Biochemist: The target is coproporphyrinogen III oxidase from Lentisphaera: MKLFYTLISLLSVQLISAEDAKPSFSEFILGKWEFDIPNAIKEQEKGLKKELPEKLKDQVRAQLEGATVIIKKDEIEVLLIASEKKLKYTVKEVGPNYIKTSITYPLGGVESRTFIYENNLLYIREGNKNYMILKKPTKQ

The starting nanobody, numbered sequentially, is: QVQLQESGGGLVQAGGSLRLSCAASGSIDVLSILTWYRQAPGKQREWVATMLSEDFKVYASSVEGRFTLSRDNAKNTVYLQMNSLKPEDTAVYYCNLEKLLFSYWGQGTQVTVSS

Predicted complex (target, then binder):
């Protein structure tokens, strides 16, 4: 009788979608984020293997300081000063501090991205490349 | 949505020149990283050159001094001027634009350098 209830309880949890059954990282990341600008600049310099001139760093700061990233259940919205972009994503795996996703581009491309939270920053990455480094909004 | 269209490939004799174009349907800004890659038959895709701005361009050692990146902001187009072409430059050339989470690829343009 108790084993039967335990087995049914486990099966019920496994039949519920990851979004419904787990107090999940996919729910933690929902909402507004801002860029962590010092690390965004360092990541660009790492990818280019060259330091950016200060004039170029100032231009990057100007673009990112006004930007907002909104993470929704199946969509990430990037609000830049002069543009707004939306991308659909599908959660493929949920861990305690990460999700693995597929991002679908309007032209039919699909890319894998991992959203991972470490040291109060949200990274959106593939392999060793961080495409975005985000922080919770500061009160302004 | 950004779409990329490459053009300017073709057949050219060694020592000749070609100018590749990568036209973008949307704005290219300081957050946009535009990269040229090439792939010869049976070989891995090879990095050629990357442009962040007119003042910030990086080239592979195999093409530095022969290839030059430039852009026309009015046309949202980046160019790869290829001079002193060699048979080993024969490949399909691809442009890639990366902006944050967004990554866009063209379909490629064939460059063939005959001896």
């Amino acid at each position: 009788m108790k084993l039967f209830y335990t087995l049914i309880s486990l099966l019920s949890v496994q039949l519920i979608s990851a979004e419904d059954a787990k107090p999940s990282f996919s729910e933690f990341i929902l909402g507004k984020w801002e860029f962590d600008i010092p690390n965004a600049i360092k990541e660009q310099e790492k990818g280019l293997k060259k330091e950016l001139p200060e004039k170029l760093k100032d231009q990057v700061r100007a673009q990112l300081e006004g930007a907002t990233v909104i993470i929704k259940k199946d969509e990430i919205e990037v609000l830049l000063i002069a543009s707004e972009k939306k991308l659909k994503y599908t959660v493929k795996e949920v861990g305690p501090n990460y999700i693995k996703t597929s991002i679908t581009y309007p032209l039919g491309g699909v890319e894998s991205r991992t959203f991972i939270y470490e040291n109060n920053l949200l990274y959106i990455r593939e392999g060793n490349k961080n495409y975005m480094i985000l922080k919770k909004p500061t009160k302004q | 949505q950004v779409q990329l269209q490459e053009s300017g490939g073709g057949l050219v004799q060694a020592g000749g020149s070609l100018r590749l174009s990568c036209a973008a349907s949307g704005s290219i800004d300081v957050l946009s990283i535009l990269t040229w890659y090439r792939q010869a038959p049976g070989k891995q895709r090879e990095w050629v050159a990357t442009m962040l701005s007119e003042d910030f361009k990086v080239y592979a050692s195999s093409v530095e001094g022969r290839f030059t990146l430039s852009r026309d902001n009015a046309k949202n187009t980046v160019y790869l001027q290829m001079n002193s072409l060699k048979p080993e430059d024969t490949a399909v050339y691809y442009c890639n634009l990366e902006k944050l989470l967004f990554s866009y690829w063209g379909q490629g343009t064939q460059v063939t350098v005959s001896s």

Structural biologist: All structures and binding effects here are model predictions, not experimental findings.

Biochemist: What does Leu31 to Phe do in the nanobody's CDR1?

Structural biologist: Computed binding goes down. Leu31 sits against the target's Gln63, Leu64 and Leu80, and with Phe no reliable pose emerges. The rigid ring may be too bulky there.

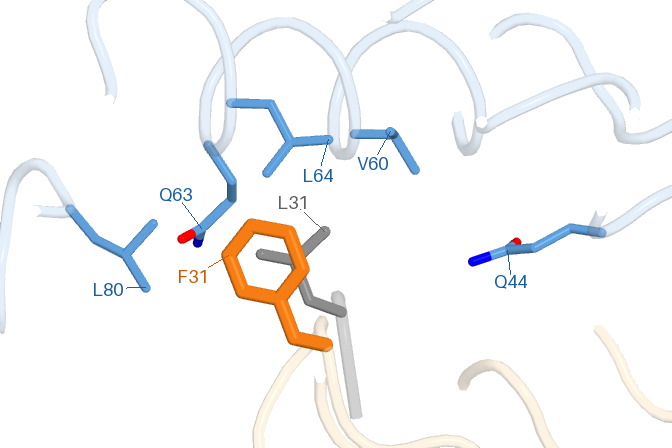
Leu31 to Phe near target Gln63, Leu64 and Leu80, with the old side chain gray, the new one orange and target residues blue. Dashes in these pictures mark polar contacts in a single prediction; the text counts only contacts that most of the models share.

Biochemist: And Ser103 to Arg, in CDR3?

Structural biologist: Computed binding goes up, making this the baseline. Ser only grazes the target's Tyr105, whereas Arg reaches a salt bridge with Glu111. That apparently outweighs having the target's positive Arg113 and Lys129 nearby.

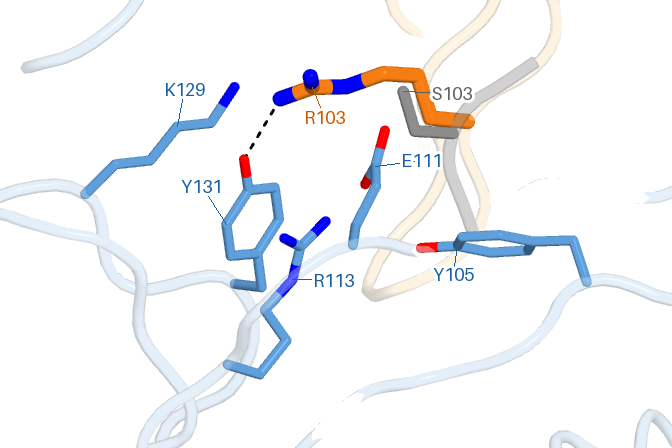
Ser103 to Arg, with target Tyr105, Glu111, Arg113 and Lys129.

Biochemist: What about Asp29 to Glu, in CDR1?

Structural biologist: It sends computed binding sharply down. Asp29 hardly meets the target's Gln63, yet the longer Glu leaves the pose uncertain. The contacts don't explain why.

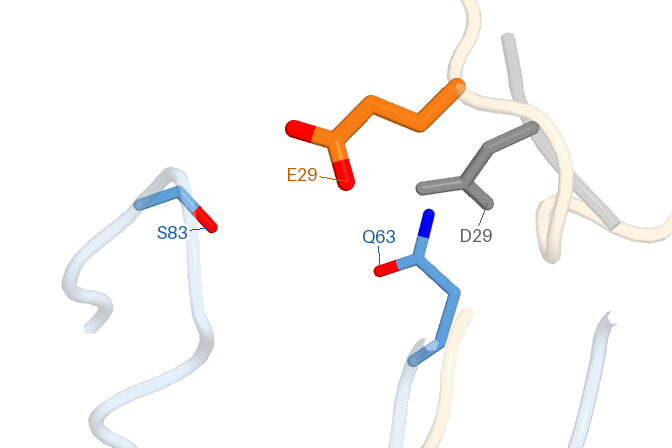
Asp29 to Glu, with target Gln63 and Ser83.

Biochemist: Suppose Val58 to Ile in CDR2 accompanies Leu101 to Ile in CDR3?

Structural biologist: Computed binding rises, and both enter the baseline. Val58 only skims the target's Lys50, while the larger Ile rests on Leu48. Ile101 keeps Leu's contacts with target Leu87, Tyr131 and Met132, though it loses others, including Ile76 and Ile124. Neither substitution can be credited separately.

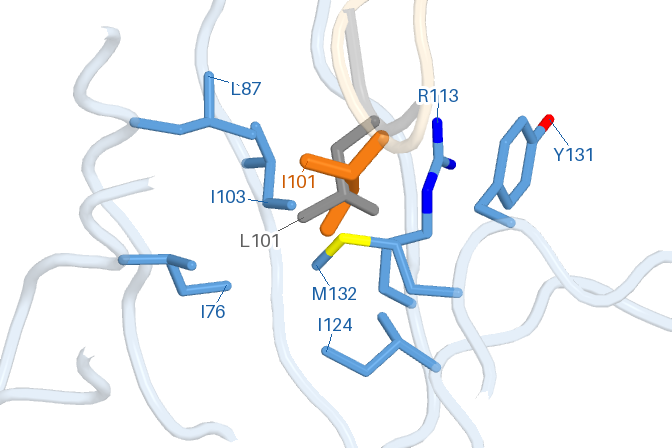
Leu101 to Ile, with target Ile76, Leu87, Ile124, Tyr131 and Met132.

Biochemist: How does Phe102 to Trp fare in CDR3?

Structural biologist: Computed binding is essentially unchanged, so Phe stays. Both rings lie against the target's Val78, Lys85, Lys86 and Leu87. Trp also reaches Tyr105, but neighboring binder residues lose contact with the target's Tyr131, perhaps offsetting that.

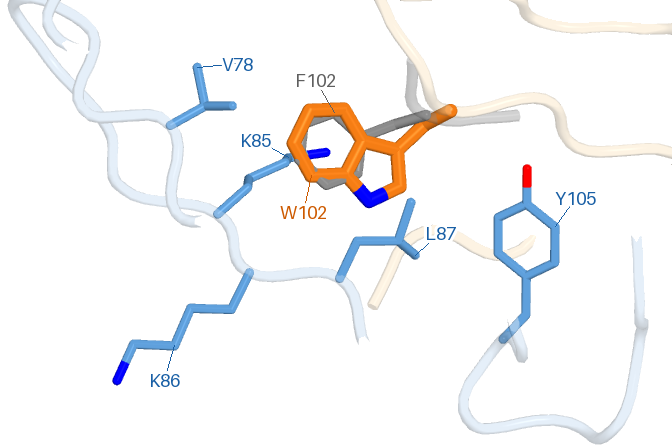
Phe102 to Trp, with target Val78, Lys85, Lys86, Leu87 and Tyr105.

Biochemist: And combining Leu52 to Phe in CDR2 with Lys99 to Phe and Phe102 to Trp in CDR3?

Structural biologist: Computed binding goes up, and all three carry forward. Binder residue 52 shifts from the target's Leu56 to Leu48. Lys99 scarcely engages the target, whereas Phe99 packs against Leu80 and Lys85, plausibly suiting their hydrocarbon surfaces. Trp102 adds a hydrogen bond to the target's Lys86 backbone, and the binder's Asp55 pairs with target Lys55. This design alone cannot apportion the gain.

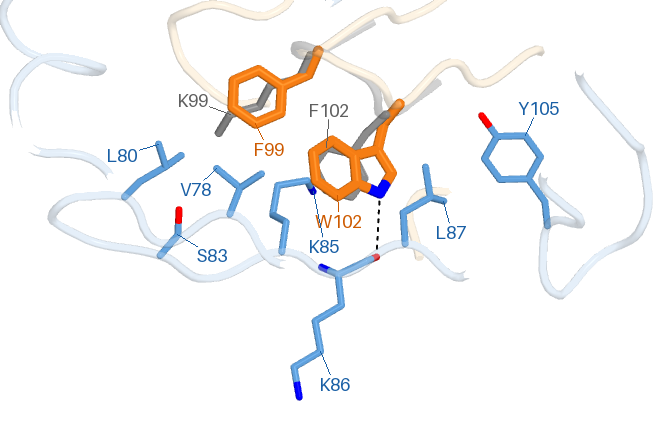
Phe102 to Trp and Lys99 to Phe, with target Val78, Leu80, Lys85, Lys86 and Leu87.

Biochemist: What happens with Val30 to Ile in CDR1 and Lys57 to Leu in CDR2?

Structural biologist: Computed binding holds about level, and neither is kept. Ile30 meets the same target residues as Val, Gln59 and Gln63, while position 57 makes no lasting contact either way. The added hydrophobic surface seems to go unused.

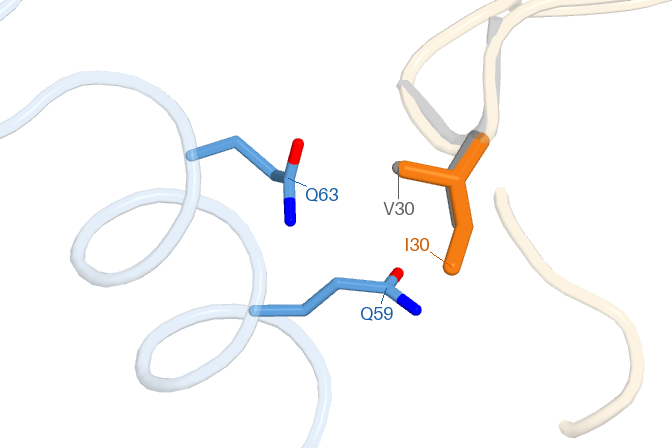
Val30 to Ile, with target Gln59 and Gln63.

Biochemist: What if the binder's Phe52 goes back to Leu?

Structural biologist: Computed binding falls, so Phe52 stays. Leu touches the target's Gln44 and Leu56 as well as Leu48, Phe's partner, so the range of contacts doesn't explain the loss. This isolated reversal does suggest that the ring itself contributes.

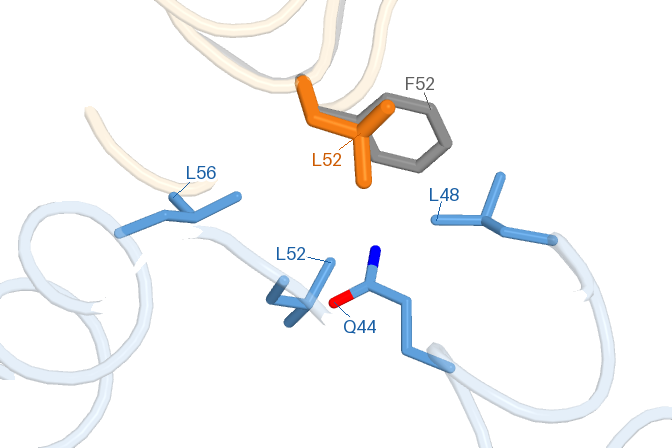
Phe52 to Leu, with target Gln44, Leu48, Leu52 and Leu56.

Biochemist: How about Phe99 to Leu with Arg103 to Ile?

Structural biologist: Computed binding drops steeply, with no dependable pose. In the baseline, Arg103 forms salt bridges with the target's Glu111 and Glu126 and hydrogen-bonds to Tyr131, which Ile's side chain cannot do. Leu99 also offers less surface to target Leu80 and Lys85. Either could matter.

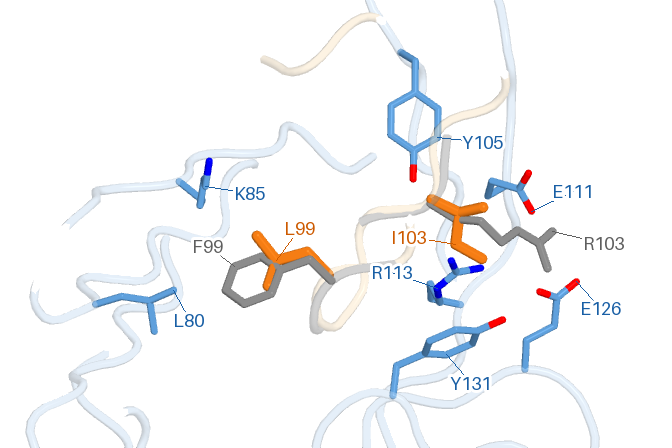
Arg103 to Ile and Phe99 to Leu, with target Leu80, Lys85, Glu111, Glu126 and Tyr131.

Biochemist: And Leu100 to Ile, Ile101 to Leu and Arg103 to Asn, all in CDR3?

Structural biologist: Together they take computed binding far down. Ile100 retains the target's Phe35 and Met132, and Leu101 preserves most of its packing. Asn103 hydrogen-bonds to target Glu111 but gives up the salt bridges. Lost charge is the likeliest cause, though it isn't isolated.

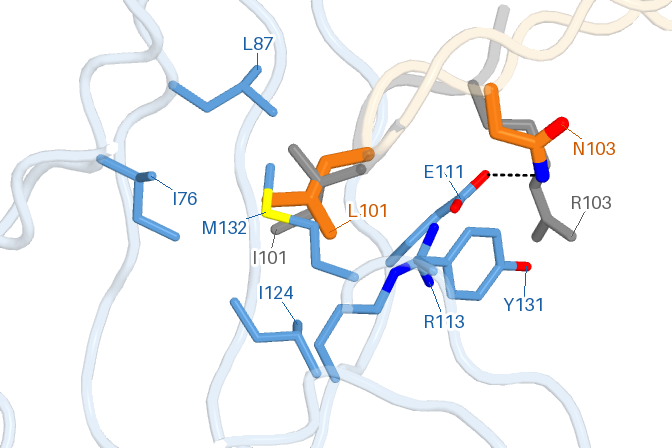
Ile101 to Leu and Arg103 to Asn, with target Leu87, Glu111, Arg113, Ile124 and Met132.

Biochemist: What comes of Asp29 to Val, Leu100 to Trp and Arg103 to Phe?

Structural biologist: Computed binding goes down heavily, and the nanobody can't be placed with confidence. Trp may crowd Leu100's site against the target's Phe35 and Met132, and Phe103 offers the glutamates no charge. Asp29 only brushes target Leu80 and Ser83, so Val's part is unclear.

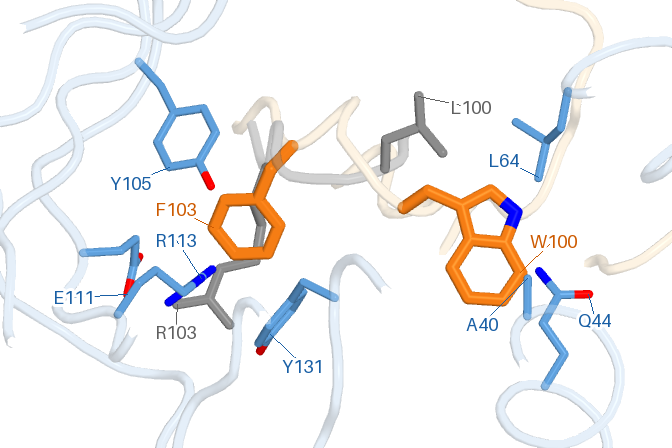
Leu100 to Trp and Arg103 to Phe, with target Gln44, Leu64, Tyr105, Glu111 and Tyr131.

Biochemist: What about Glu98 to Asp with Ile101 to Asn, in CDR3?

Structural biologist: There is a large fall in computed binding, and no trustworthy pose. The shorter Asp may not reach Glu98's salt-bridge partner, target Lys129. Asn would put a polar amide where Ile101 nestles among the target's Leu87, Ile124 and Met132.

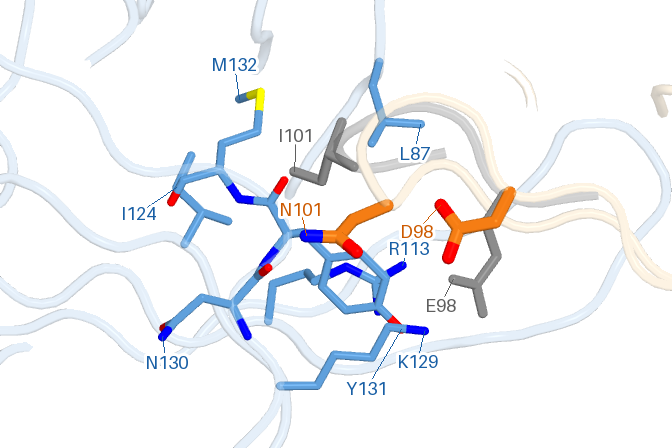
Ile101 to Asn and Glu98 to Asp, laid onto the baseline pose, with target Leu87, Ile124, Lys129 and Met132.

Biochemist: And Asp29 to Glu paired with Arg103 to Lys?

Structural biologist: Computed binding goes up, giving a new baseline. Glu29 packs against the target's Lys85, which Asp doesn't reach. Lys103 keeps the links to target Glu111, Glu126 and Tyr131 without Arg's close approach to Arg113, possibly easing repulsion. Glu29 alone lowered computed binding in an earlier baseline, so either its surroundings now suit it or Lys103 compensates.

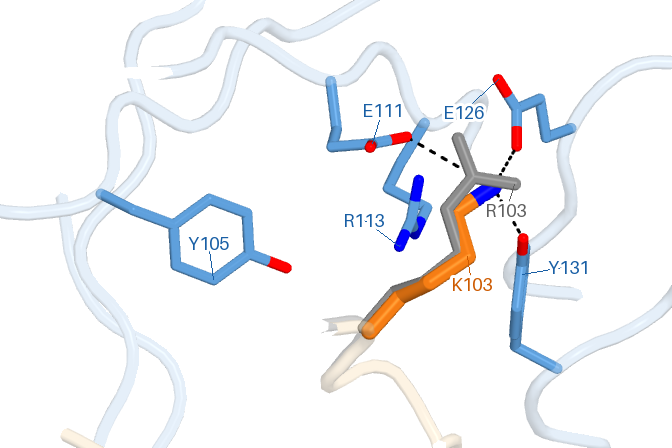
Arg103 to Lys, with target Tyr105, Glu111, Arg113, Glu126 and Tyr131.

Biochemist: How do Phe52 to Ile, Ile101 to His and Lys103 to Leu fare together?

Structural biologist: Computed binding plunges, leaving no convincing pose. Ile52 removes the ring beside the target's Leu48, His101 brings polarity to a hydrophobic site, and Leu103 cannot form salt bridges. Their effects can't be separated.

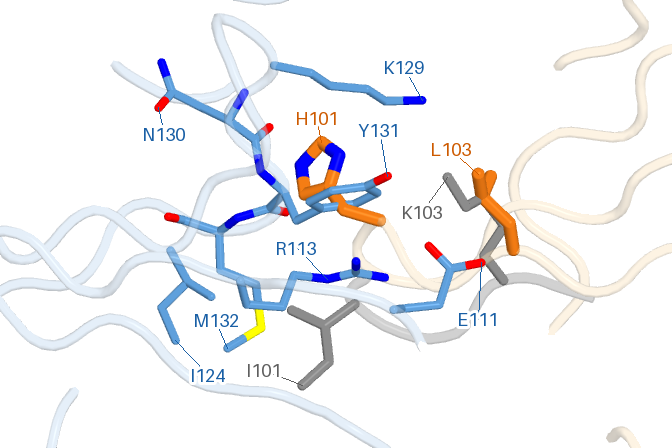
Ile101 to His and Lys103 to Leu, laid onto the baseline pose, with target Glu111, Ile124, Tyr131 and Met132.

Biochemist: And Phe99 to Asn, Trp102 to Phe and Lys103 to Asn?

Structural biologist: Computed binding goes far down, again without a credible pose. Phe102 served about as well as Trp earlier, so suspicion falls on losing Phe99's packing against target Leu80 and Lys85, and Lys103's charge.

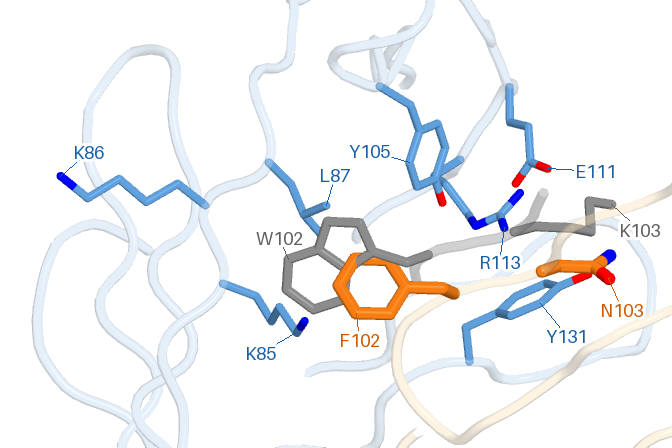
Lys103 to Asn and Trp102 to Phe, with target Lys85, Lys86, Leu87, Glu111 and Tyr131.

Biochemist: Which design comes out best?

Structural biologist: The one carrying Glu29, Phe52, Ile58, Phe99, Ile101, Trp102 and Lys103. Its computed binding is far above the start's, with a confidently predicted interface: QVQLQESGGGLVQAGGSLRLSCAASGSIEVLSILTWYRQAPGKQREWVATMFSEDFKIYASSVEGRFTLSRDNAKNTVYLQMNSLKPEDTAVYYCNLEFLIWKYWGQGTQVTVSS

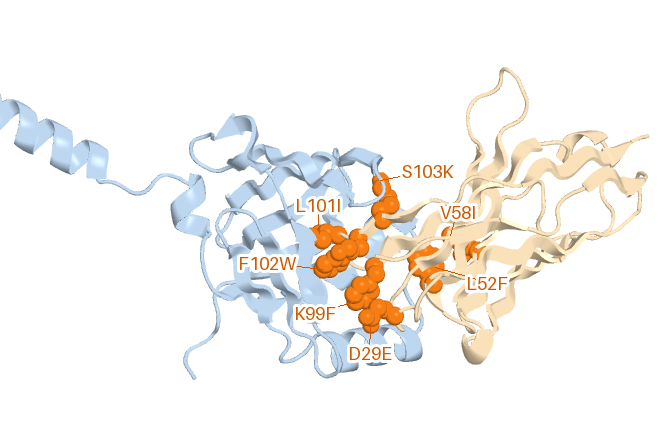
The final complex, target pale blue and binder pale orange, with side chains that differ from the start as orange spheres.

Biochemist: So what does this target want from a binder?

Structural biologist: The predictions favor a hydrophobic CDR3 flanked by charges. That means aliphatic side chains at 100 and 101 against the target's Phe35, Leu87, Ile124 and Met132, and aromatics at 99 and 102 around its Lys85. Binder Glu98 pairs with target Lys129, and a long positive side chain at 103 meets Glu111 and Glu126. Beyond CDR3, binder Phe52 and Phe56 cover target Leu48, while Leu31 lies against the helix bearing Gln63.

The predictions argue against Phe at 31 or reverting 52 to Leu. Designs that remove the charge at 103 or make 101 polar all lose heavily in computed binding, though always alongside other substitutions.